Side-chain replacements in a nanobody against eukaryotic translation initiation factor 6

An aspartate in a loop just beyond a helix marked one edge of this site on eukaryotic translation initiation factor 6, offering a negative charge beside accessible backbone groups. None of the nanobodies described here was made or assayed, and their structures and binding outcomes alike were computed.

Target sequence: MALRCQFESCNDIGVFTKLTNAYCLVGIGATANFYSLIEAELAEVIPVIHCTIGGLRIVGRCTVGNRHGLLVPESTTDLELQHIRNSLPDSVDIRRVDERLSALGNVIAVNDHVALVHAEISQATEKALVEVLKVEVFRMSLGQHALIGSTTDP

Starting nanobody: QVQLQESGGGLVQAGGSLTLSCAVSGLTLRINVLGWFRQAPGKEREFVAAIYRQRGNTYYTDSVKGRFTISRDNAKNTVFLQMNSLKPEDTAVYYCAAQRNGYPYYLSQADEYDYWGQGTQVTVSS

Backbone model:
Amino acid sequence: MALRCQFESCNDIGVFTKLTNAYCLVGIGATANFYSLIEAELAEVIPVIHCTIGGLRIVGRCTVGNRHGLLVPESTTDLELQHIRNSLPDSVDIRRVDERLSALGNVIAVNDHVALVHAEISQATEKALVEVLKVEVFRMSLGQHALIGSTTDP
Amino acid sequence: QVQLQESGGGLVQAGGSLTLSCAVSGLTLRINVLGWFRQAPGKEREFVAAIYRQRGNTYYTDSVKGRFTISRDNAKNTVFLQMNSLKPEDTAVYYCAAQRNGYPYYLSQADEYDYWGQGTQVTVSS
């Protein structure tokens, strides 16, 4: 498995990226081939932002966002927040949220119109989804959590 | 694929002003930050100023703050350095530089810049 194509590892790539219709976050430290592919596909369309969240490269799992905004966890450092804010288009809002249930990408699935969320997310997080991402929020039962987010391989 | 070309250097008297320009060409959407560095004879290259391409946030080294202004014109893919109240200590080769990443801590770190121009000489006489 050490020689498997990096492109064919798209599920692993999804943990390290957050792709929206207005921007893309990419975790620092992916291979040069991975970054070149992302930049080749996106460089003339939307900004590609190289970052960490709380020092972690798994920016796709740590965040939730769409064309209108980006929610980042409370563990996001001031340096990281400043960097991402400065790199985002003016049309994209960013907000720190304190969701204690799990990493945001594990419990929230979102597009530009709706969010599907774990039934136990906080009211504050739901409010942030509406205000920042401009989505209608639908809460799901625990038996449907496999539909909301993904976890990385164990 | 990104090329940087400085212009506008020259000889100026102390207290005078000079505007440097940097034309940016190639795959310019790959650039998050544009900056200026300078190198005096016998010294290491030092950070002068940087600007974020998207939102235009600016950063300056302390010795030029209040005297120098970095700006950009994204439509013309050009970055500028307006230098006022020039001192003999400002004499150096000035380099335009660009980086893809743009972390604030690394804005002053020359080794974090991916693309460099050839430099333009600024000489400030007493």
């Amino acid at each position: 498995m050490a020689l498997r194509c990096q492109f064919e590892s798209c599920n692993d790539i999804g943990v390290f990226t957050k792709l929206t219709n207005a921007y893309c976050l990419v975790g620092i430290g992916a291979t040069a081939n991975f970054y070149s592919l992302i930049e080749a596909e996106l460089a003339e369309v939307i900004p590609v932002i190289h970052c960490t969240i709380g020092g972690l490269r798994i920016v796709g799992r740590c965040t939730v966002g769409n064309r209108h905004g980006l929610l980042v966890p409370e563990s996001t450092t001031d340096l990281e927040l400043q960097h991402i804010r400065n790199s985002l288009p003016d049309s994209v809002d960013i907000r720190r949220v304190d969701e204690r249930l799990s990493a945001l990408g594990n419990v929230i699935a979102v597009n530009d119109h709706v969010a599907l969320v774990h039934a136990e997310i906080s009211q504050a997080t739901e409010k942030a989804l509406v205000e920042v991402l401009k989505v209608e929020v639908f809460r799901m039962s625990l038996g449907q959590h496999a539909l909301i987010g993904s976890t990385t391989d164990p | 694929q990104v090329q940087l070309q400085e212009s506008g250097g020259g000889l100026v008297q102390a207290g005078g002003s000079l505007t440097l320009s940097c034309a940016v060409s190639g795959l310019t959407l790959r650039i998050n930050v544009l900056g200026w560095f300078r190198q005096a004879p016998g010294k290491e290259r030092e950070f002068v100023a940087a600007i974020y391409r998207q939102r235009g946030n600016t950063y300056y080294t302390d010795s030029v703050k209040g005297r120098f202004t970095i700006s950009r014109d994204n439509a013309k893919n050009t970055v500028f350095l307006q230098m006022n109240s020039l001192k003999p200590e400002d004499t150096a080769v000035y380099y335009c530089a660009a980086q893809r990443n743009g972390y604030p801590y690394y804005l002053s770190q020359a080794d974090e810049y991916d693309y460099w121009g050839q430099g333009t000489q600024v000489t400030v006489s007493s």

Numbering ran sequentially along each chain. In the starting model, the aspartate, target D90, formed a salt bridge with binder R55 in CDR2. CDR1 lay against target A43 and E44, while CDR3 reached target E39 and the helix carrying H83. Each trial was built on and compared with the best design so far, called the reference.

1. Replacing N with P at position 57, G with D at 102 and P with L at 104 was predicted to reduce affinity sharply. Binder N57 had rested on target N86, the G102 backbone had hydrogen-bonded to target H83, and P104 had lain against target L79 and Q82. The variant had no reliable pose. Moving prolines and removing a glycine may have disturbed the loop shapes.

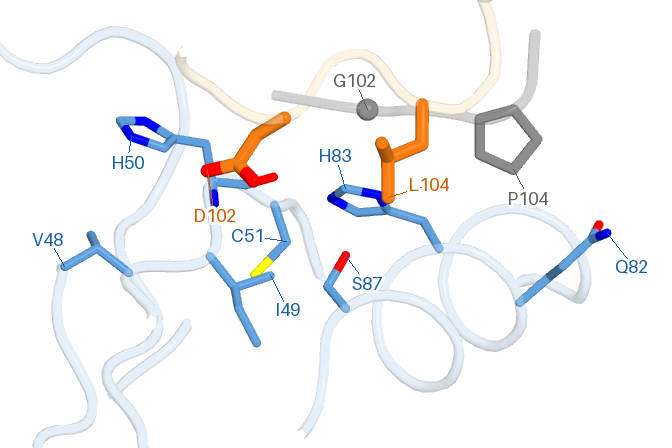
G to D at 102 and P to L at 104 near target H50, Q82 and H83, with old side chains gray, new ones orange and target residues blue. Throughout, dashed lines are the polar contacts of just the one model drawn; a bond that most other predictions lack is treated as absent in the text.

2. The model indicated that R to D at position 30 and Y to K at 52 greatly weakened the interface. Binder R30 in CDR1 had only grazed the target, whereas Y52 in CDR2 had leaned on target N86. The variant could not be placed with confidence, perhaps because a flexible lysine was a poor substitute for a flat ring.

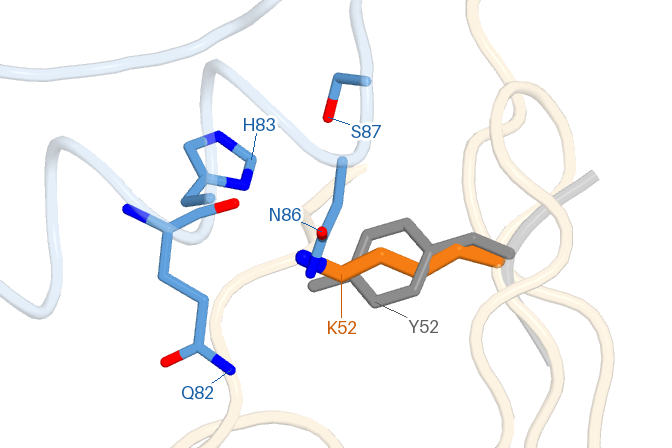
Y to K at 52, with target H83, N86 and S87.

3. By the model's reckoning, the variant with Y to W at position 52, R to L at 55 and R to Y at 100 was a far weaker binder. No dependable pose emerged. Besides enlarging the ring beside target N86, the replacements removed both salt bridges, from binder R55 to target D90 and from binder R100 to target E39.

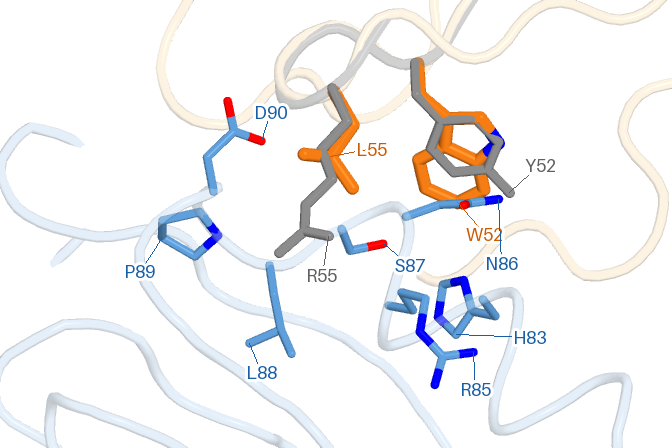
R to L at 55 and Y to W at 52, with target H83, N86 and D90.

4. With N to T at position 57 and P to T at 104, the target was predicted to be engaged better. Binder T57 kept the packing on target N86 and added a hydrogen bond, a natural role for a small hydroxyl side chain. T104 gave up the proline's contacts and merely brushed target H83. Binder Y52 gained a hydrogen bond to H83 and Y105 settled against it, while Y103 lost its hold on target C51 and T52. This variant became the reference.

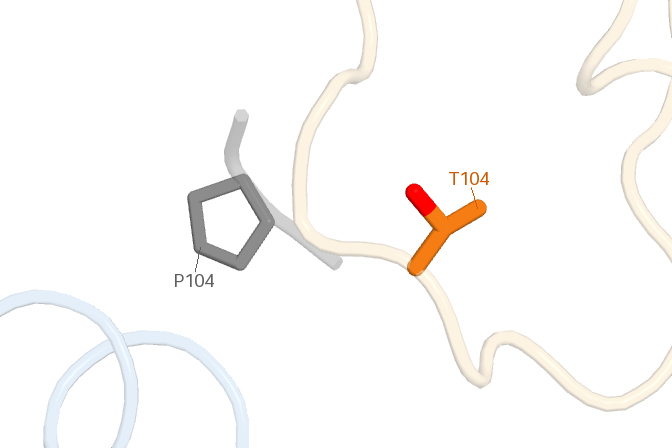
P to T at 104, with no target residue near enough to be drawn.

5. N to T at position 32, together with R to L at 55, was likely a major setback. Binder N32 had hydrogen-bonded to target S87. R55, besides pairing with D90, had hydrogen-bonded to the target backbone at R85, L88, P89 and V92. A leucine side chain can do neither, which may explain why no credible pose was found.

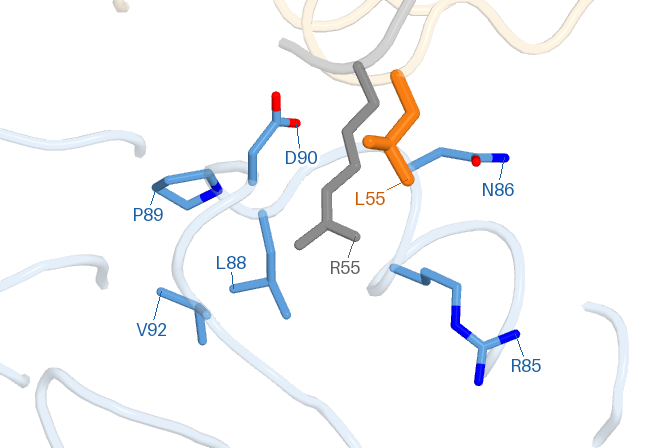
R to L at 55, with target R85, L88, P89, D90 and V92.

6. The pairing of G to R at position 102 with Y to L at 105 tended to worsen modelled binding. Binder Y105 had hydrogen-bonded to target T52 and covered L79, E80 and H83; leucine, lacking both ring and hydroxyl, kept only L79. R102 lost the backbone hydrogen bond to H83 and scarcely reached target H50. New contacts from binder N101 and Y103 apparently did not compensate.

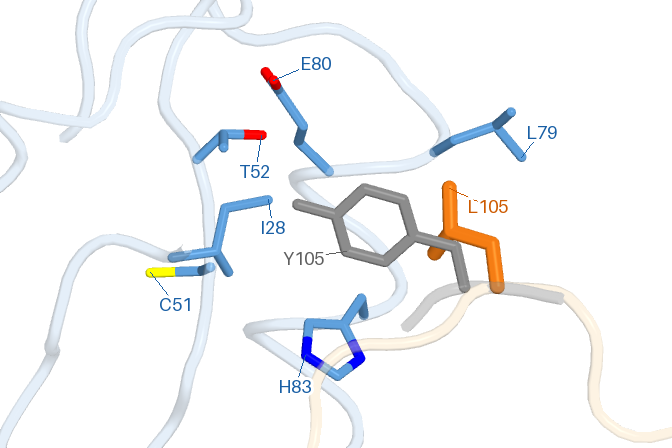
Y to L at 105, with target T52, L79, E80 and H83.

7. Replacing R with D at position 30 and T with P at 104 was predicted to enhance affinity. The restored proline packed against target H83. Binder D30 kept the contact with target A43 and added V48, although it lay near the like charge of E39. Binder L29 traded target E44 for V45, I46 and a backbone hydrogen bond with A43, while N32 lost its bond to S87. The variant became the reference, and its tolerance of D30 cast suspicion on K52 in trial 2.

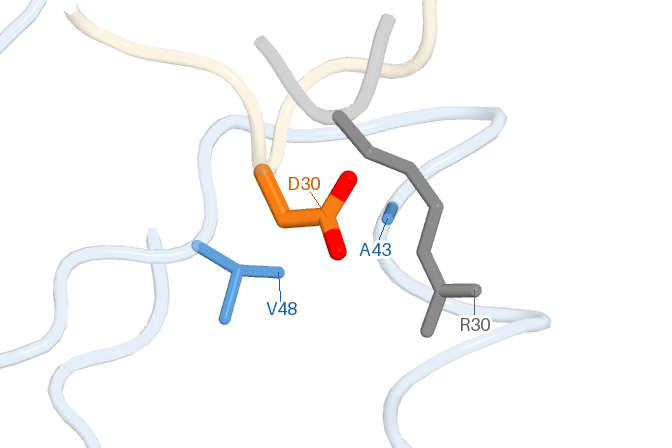
R to D at 30, with target A43 and V48.

8. In the model, D to I at position 30 and Y to S at 52 severely weakened the interface, leaving no trustworthy pose. Isoleucine removed the like charge near target E39, but serine was probably too short to reproduce binder Y52's hydrogen bond to target H83 and its packing on H83 and N86.

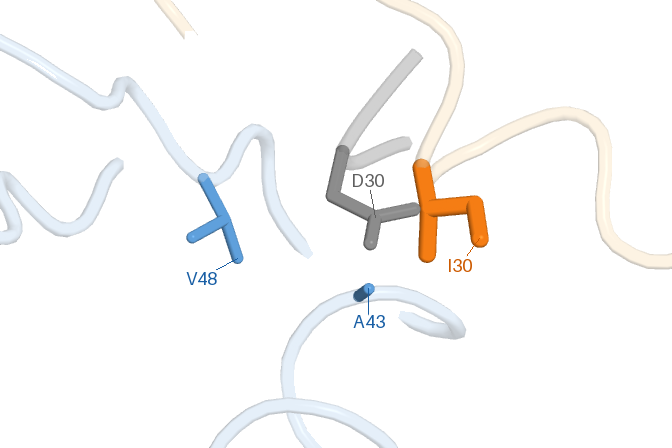
D to I at 30, with target A43 and V48.

9. The variant with R to V at position 100 and N to D at 101 was computed to be a much weaker binder. Binder D101 still touched target H50 but lost the asparagine's hydrogen bond, and position 100 made only glancing contact before and after. Binder L29 lost backbone hydrogen bonds with target A43 and V48, though N32 regained S87. Shifting the loop toward negative charge near target E39 may have been unfavorable.

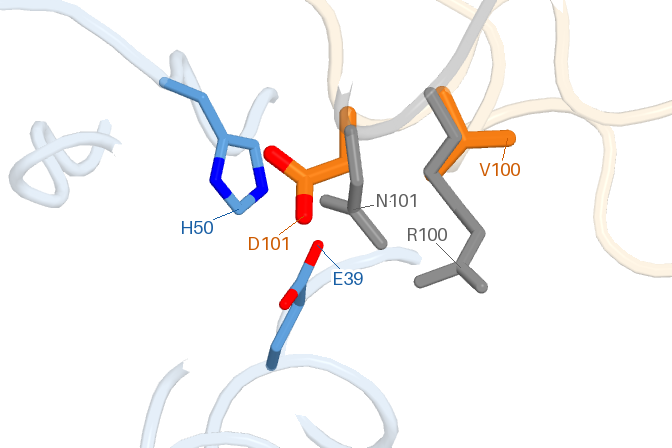
N to D at 101 and R to V at 100, with target E39 and H50.

10. With R to Y at both positions 55 and 100, predicted engagement was far worse, and the pose was uncertain. Binder R100 had hardly touched the target in this reference, so the likelier cause was the loss of R55's backbone hydrogen bonds and its salt bridge to target D90.

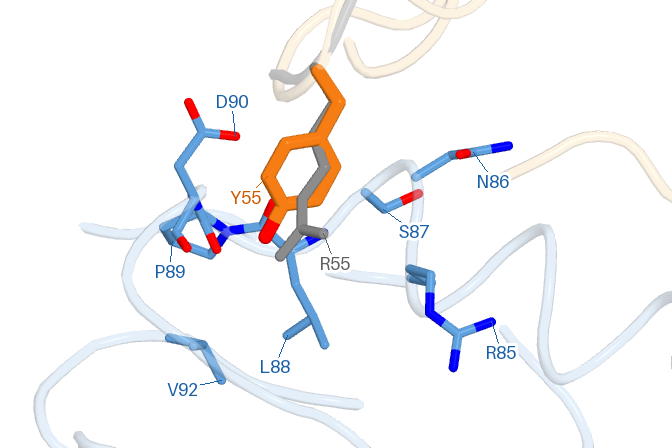
R to Y at 55, with target R85, L88, P89, D90 and V92.

11. The combination of D to Q at position 30, G to M at 102 and P to D at 104 was likely an improvement. Neutral binder Q30 lay against target E39 without the aspartate's repulsion. Where glycine had only skimmed target I28, the flexible, nonpolar M102 packed on I28, H50 and H83. D104 made no lasting contact. Binder N32 recovered its bond to target S87, while L29 lost its backbone bond with V48. The replacements were not tested separately, and together they became the reference.

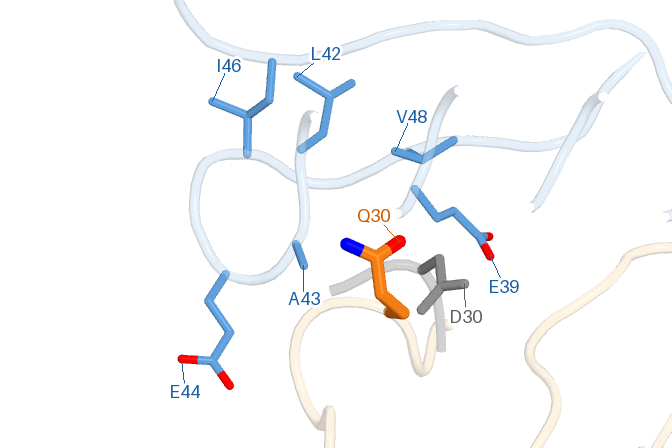
D to Q at 30, with target E39, A43 and V48.

12. A set of L to Y at position 29, R to G at 100 and M to Y at 102 tended to worsen predicted binding greatly. Binder Y29 gained target A43 but lost V45 and P47. G100 forfeited the salt bridge that R100 made with target E39 in this reference, and Y102 kept only target I28. Rigid rings seemed to fit these surfaces less well than aliphatic chains.

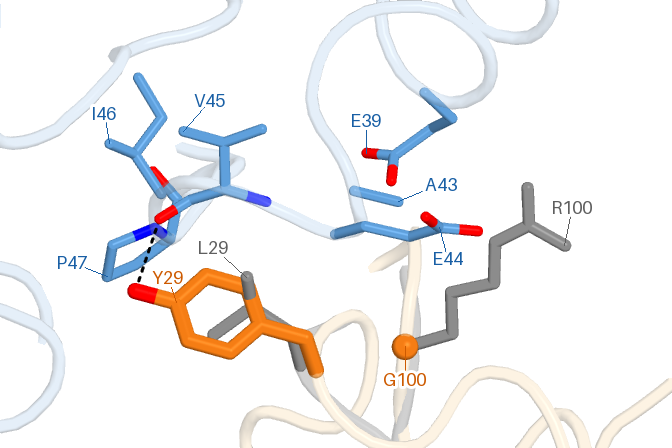
L to Y at 29 and R to G at 100, with target E39, E44, V45 and P47.

13. Replacing R with Y at position 55 and M with K at 102 was predicted to reduce affinity substantially. Binder Y55 lay on target R85 and N86 and made a backbone hydrogen bond with N86, but the arginine's polar network was gone. K102 exchanged the methionine's packing for a backbone bond to target H83, and binder Y52 lost its grip on that histidine.

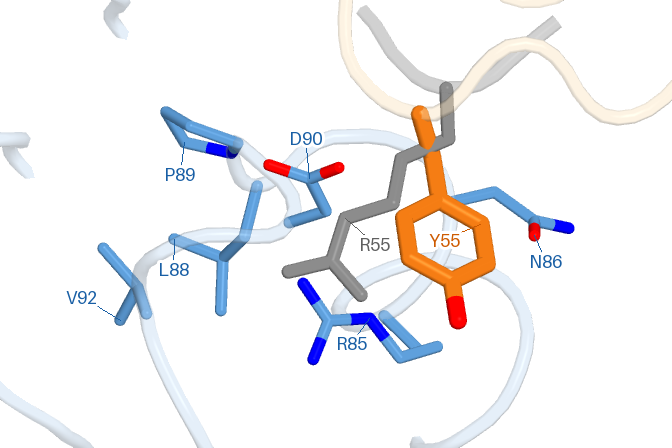
R to Y at 55, with target R85, N86 and D90.

14. The model suggested that L to I at position 27, Y to R at 52 and Q to L at 99 badly weakened the interface. No convincing pose remained. Binder L27 and Q99 had made little or no contact, so suspicion fell on the loss of Y52 from target H83 and N86, although effects on loop shape were also possible.

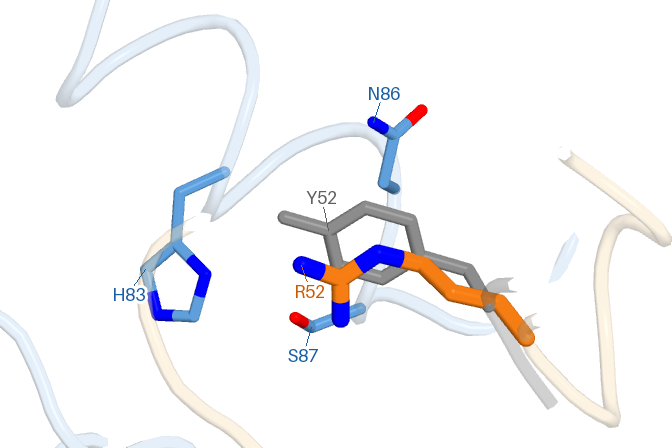
Y to R at 52, with target H83, N86 and S87.

15. By calculation, the variant with Q to Y at position 54 and N to S at 101 was a far weaker binder. Binder S101 kept target H50 and added a hydrogen bond to it. Y54, however, left target S87 and L88 for P47, while binder L29 lost I46 and P47 and R55 lost its bond to the target R85 backbone. The bulky ring may have displaced its neighbors.

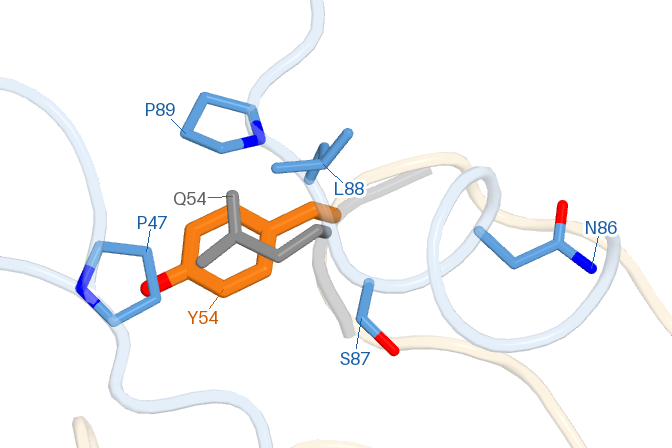
Q to Y at 54, with target P47, S87 and L88.

16. With L to I at position 27 and R to W at 55, the target was expected to be engaged much less well, and no pose was secure. Binder L27 had no persistent contact, whereas tryptophan could neither pair with the charge of target D90 nor match the arginine's spread of hydrogen bonds.

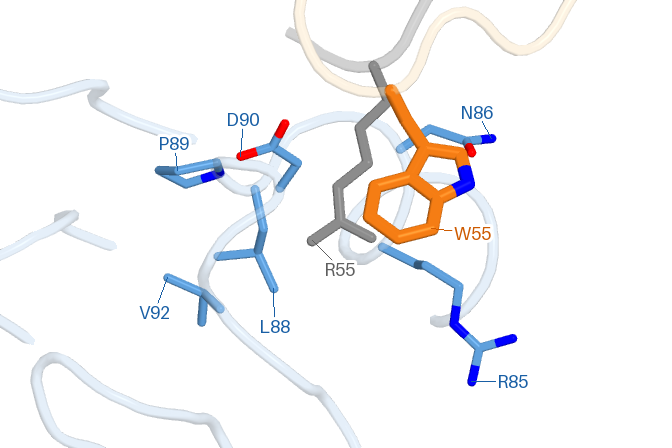
R to W at 55, with target R85, L88, P89, D90 and V92.

The best design overall came from trial 11. It differed from the start by Q30, T57, M102 and D104, and was predicted to bind far better, with a confidently modelled interface.

Final nanobody: QVQLQESGGGLVQAGGSLTLSCAVSGLTLQINVLGWFRQAPGKEREFVAAIYRQRGTTYYTDSVKGRFTISRDNAKNTVFLQMNSLKPEDTAVYYCAAQRNMYDYYLSQADEYDYWGQGTQVTVSS

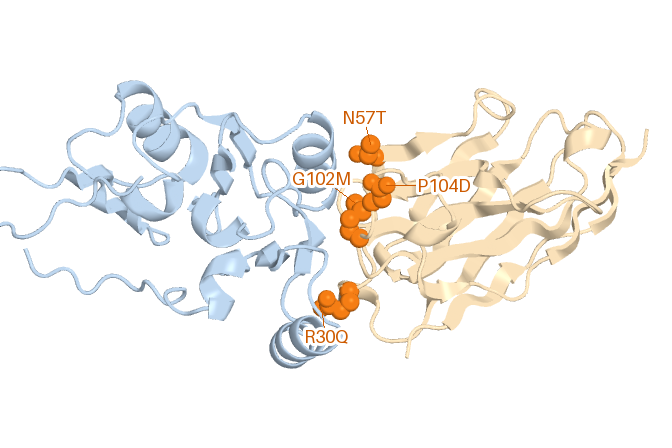
The final complex, with the target pale blue, the binder pale orange and side chains that differ from the start as orange spheres.

The predictions favored a binder anchored by arginine at position 55, facing target D90 and the adjacent backbone, and by tyrosine at 52, against target H83 and N86. Every variant that replaced either fared far worse, though always alongside other replacements. In CDR3, they favored arginine at 100 near target E39, methionine at 102 across I28, H50 and H83, and tyrosine at 105 against T52, L79 and E80. Leucine at 29 suited the target stretch from E44 to P47, while neutral polar side chains at 30, 32, 54 and 57 suited E39, S87 and N86. Position 104 tolerated several residues. The predictions argued against new aromatic rings at 29, 54, 55 or 102, charged side chains at 102, and any loss of the arginines that paired with the target's acidic residues.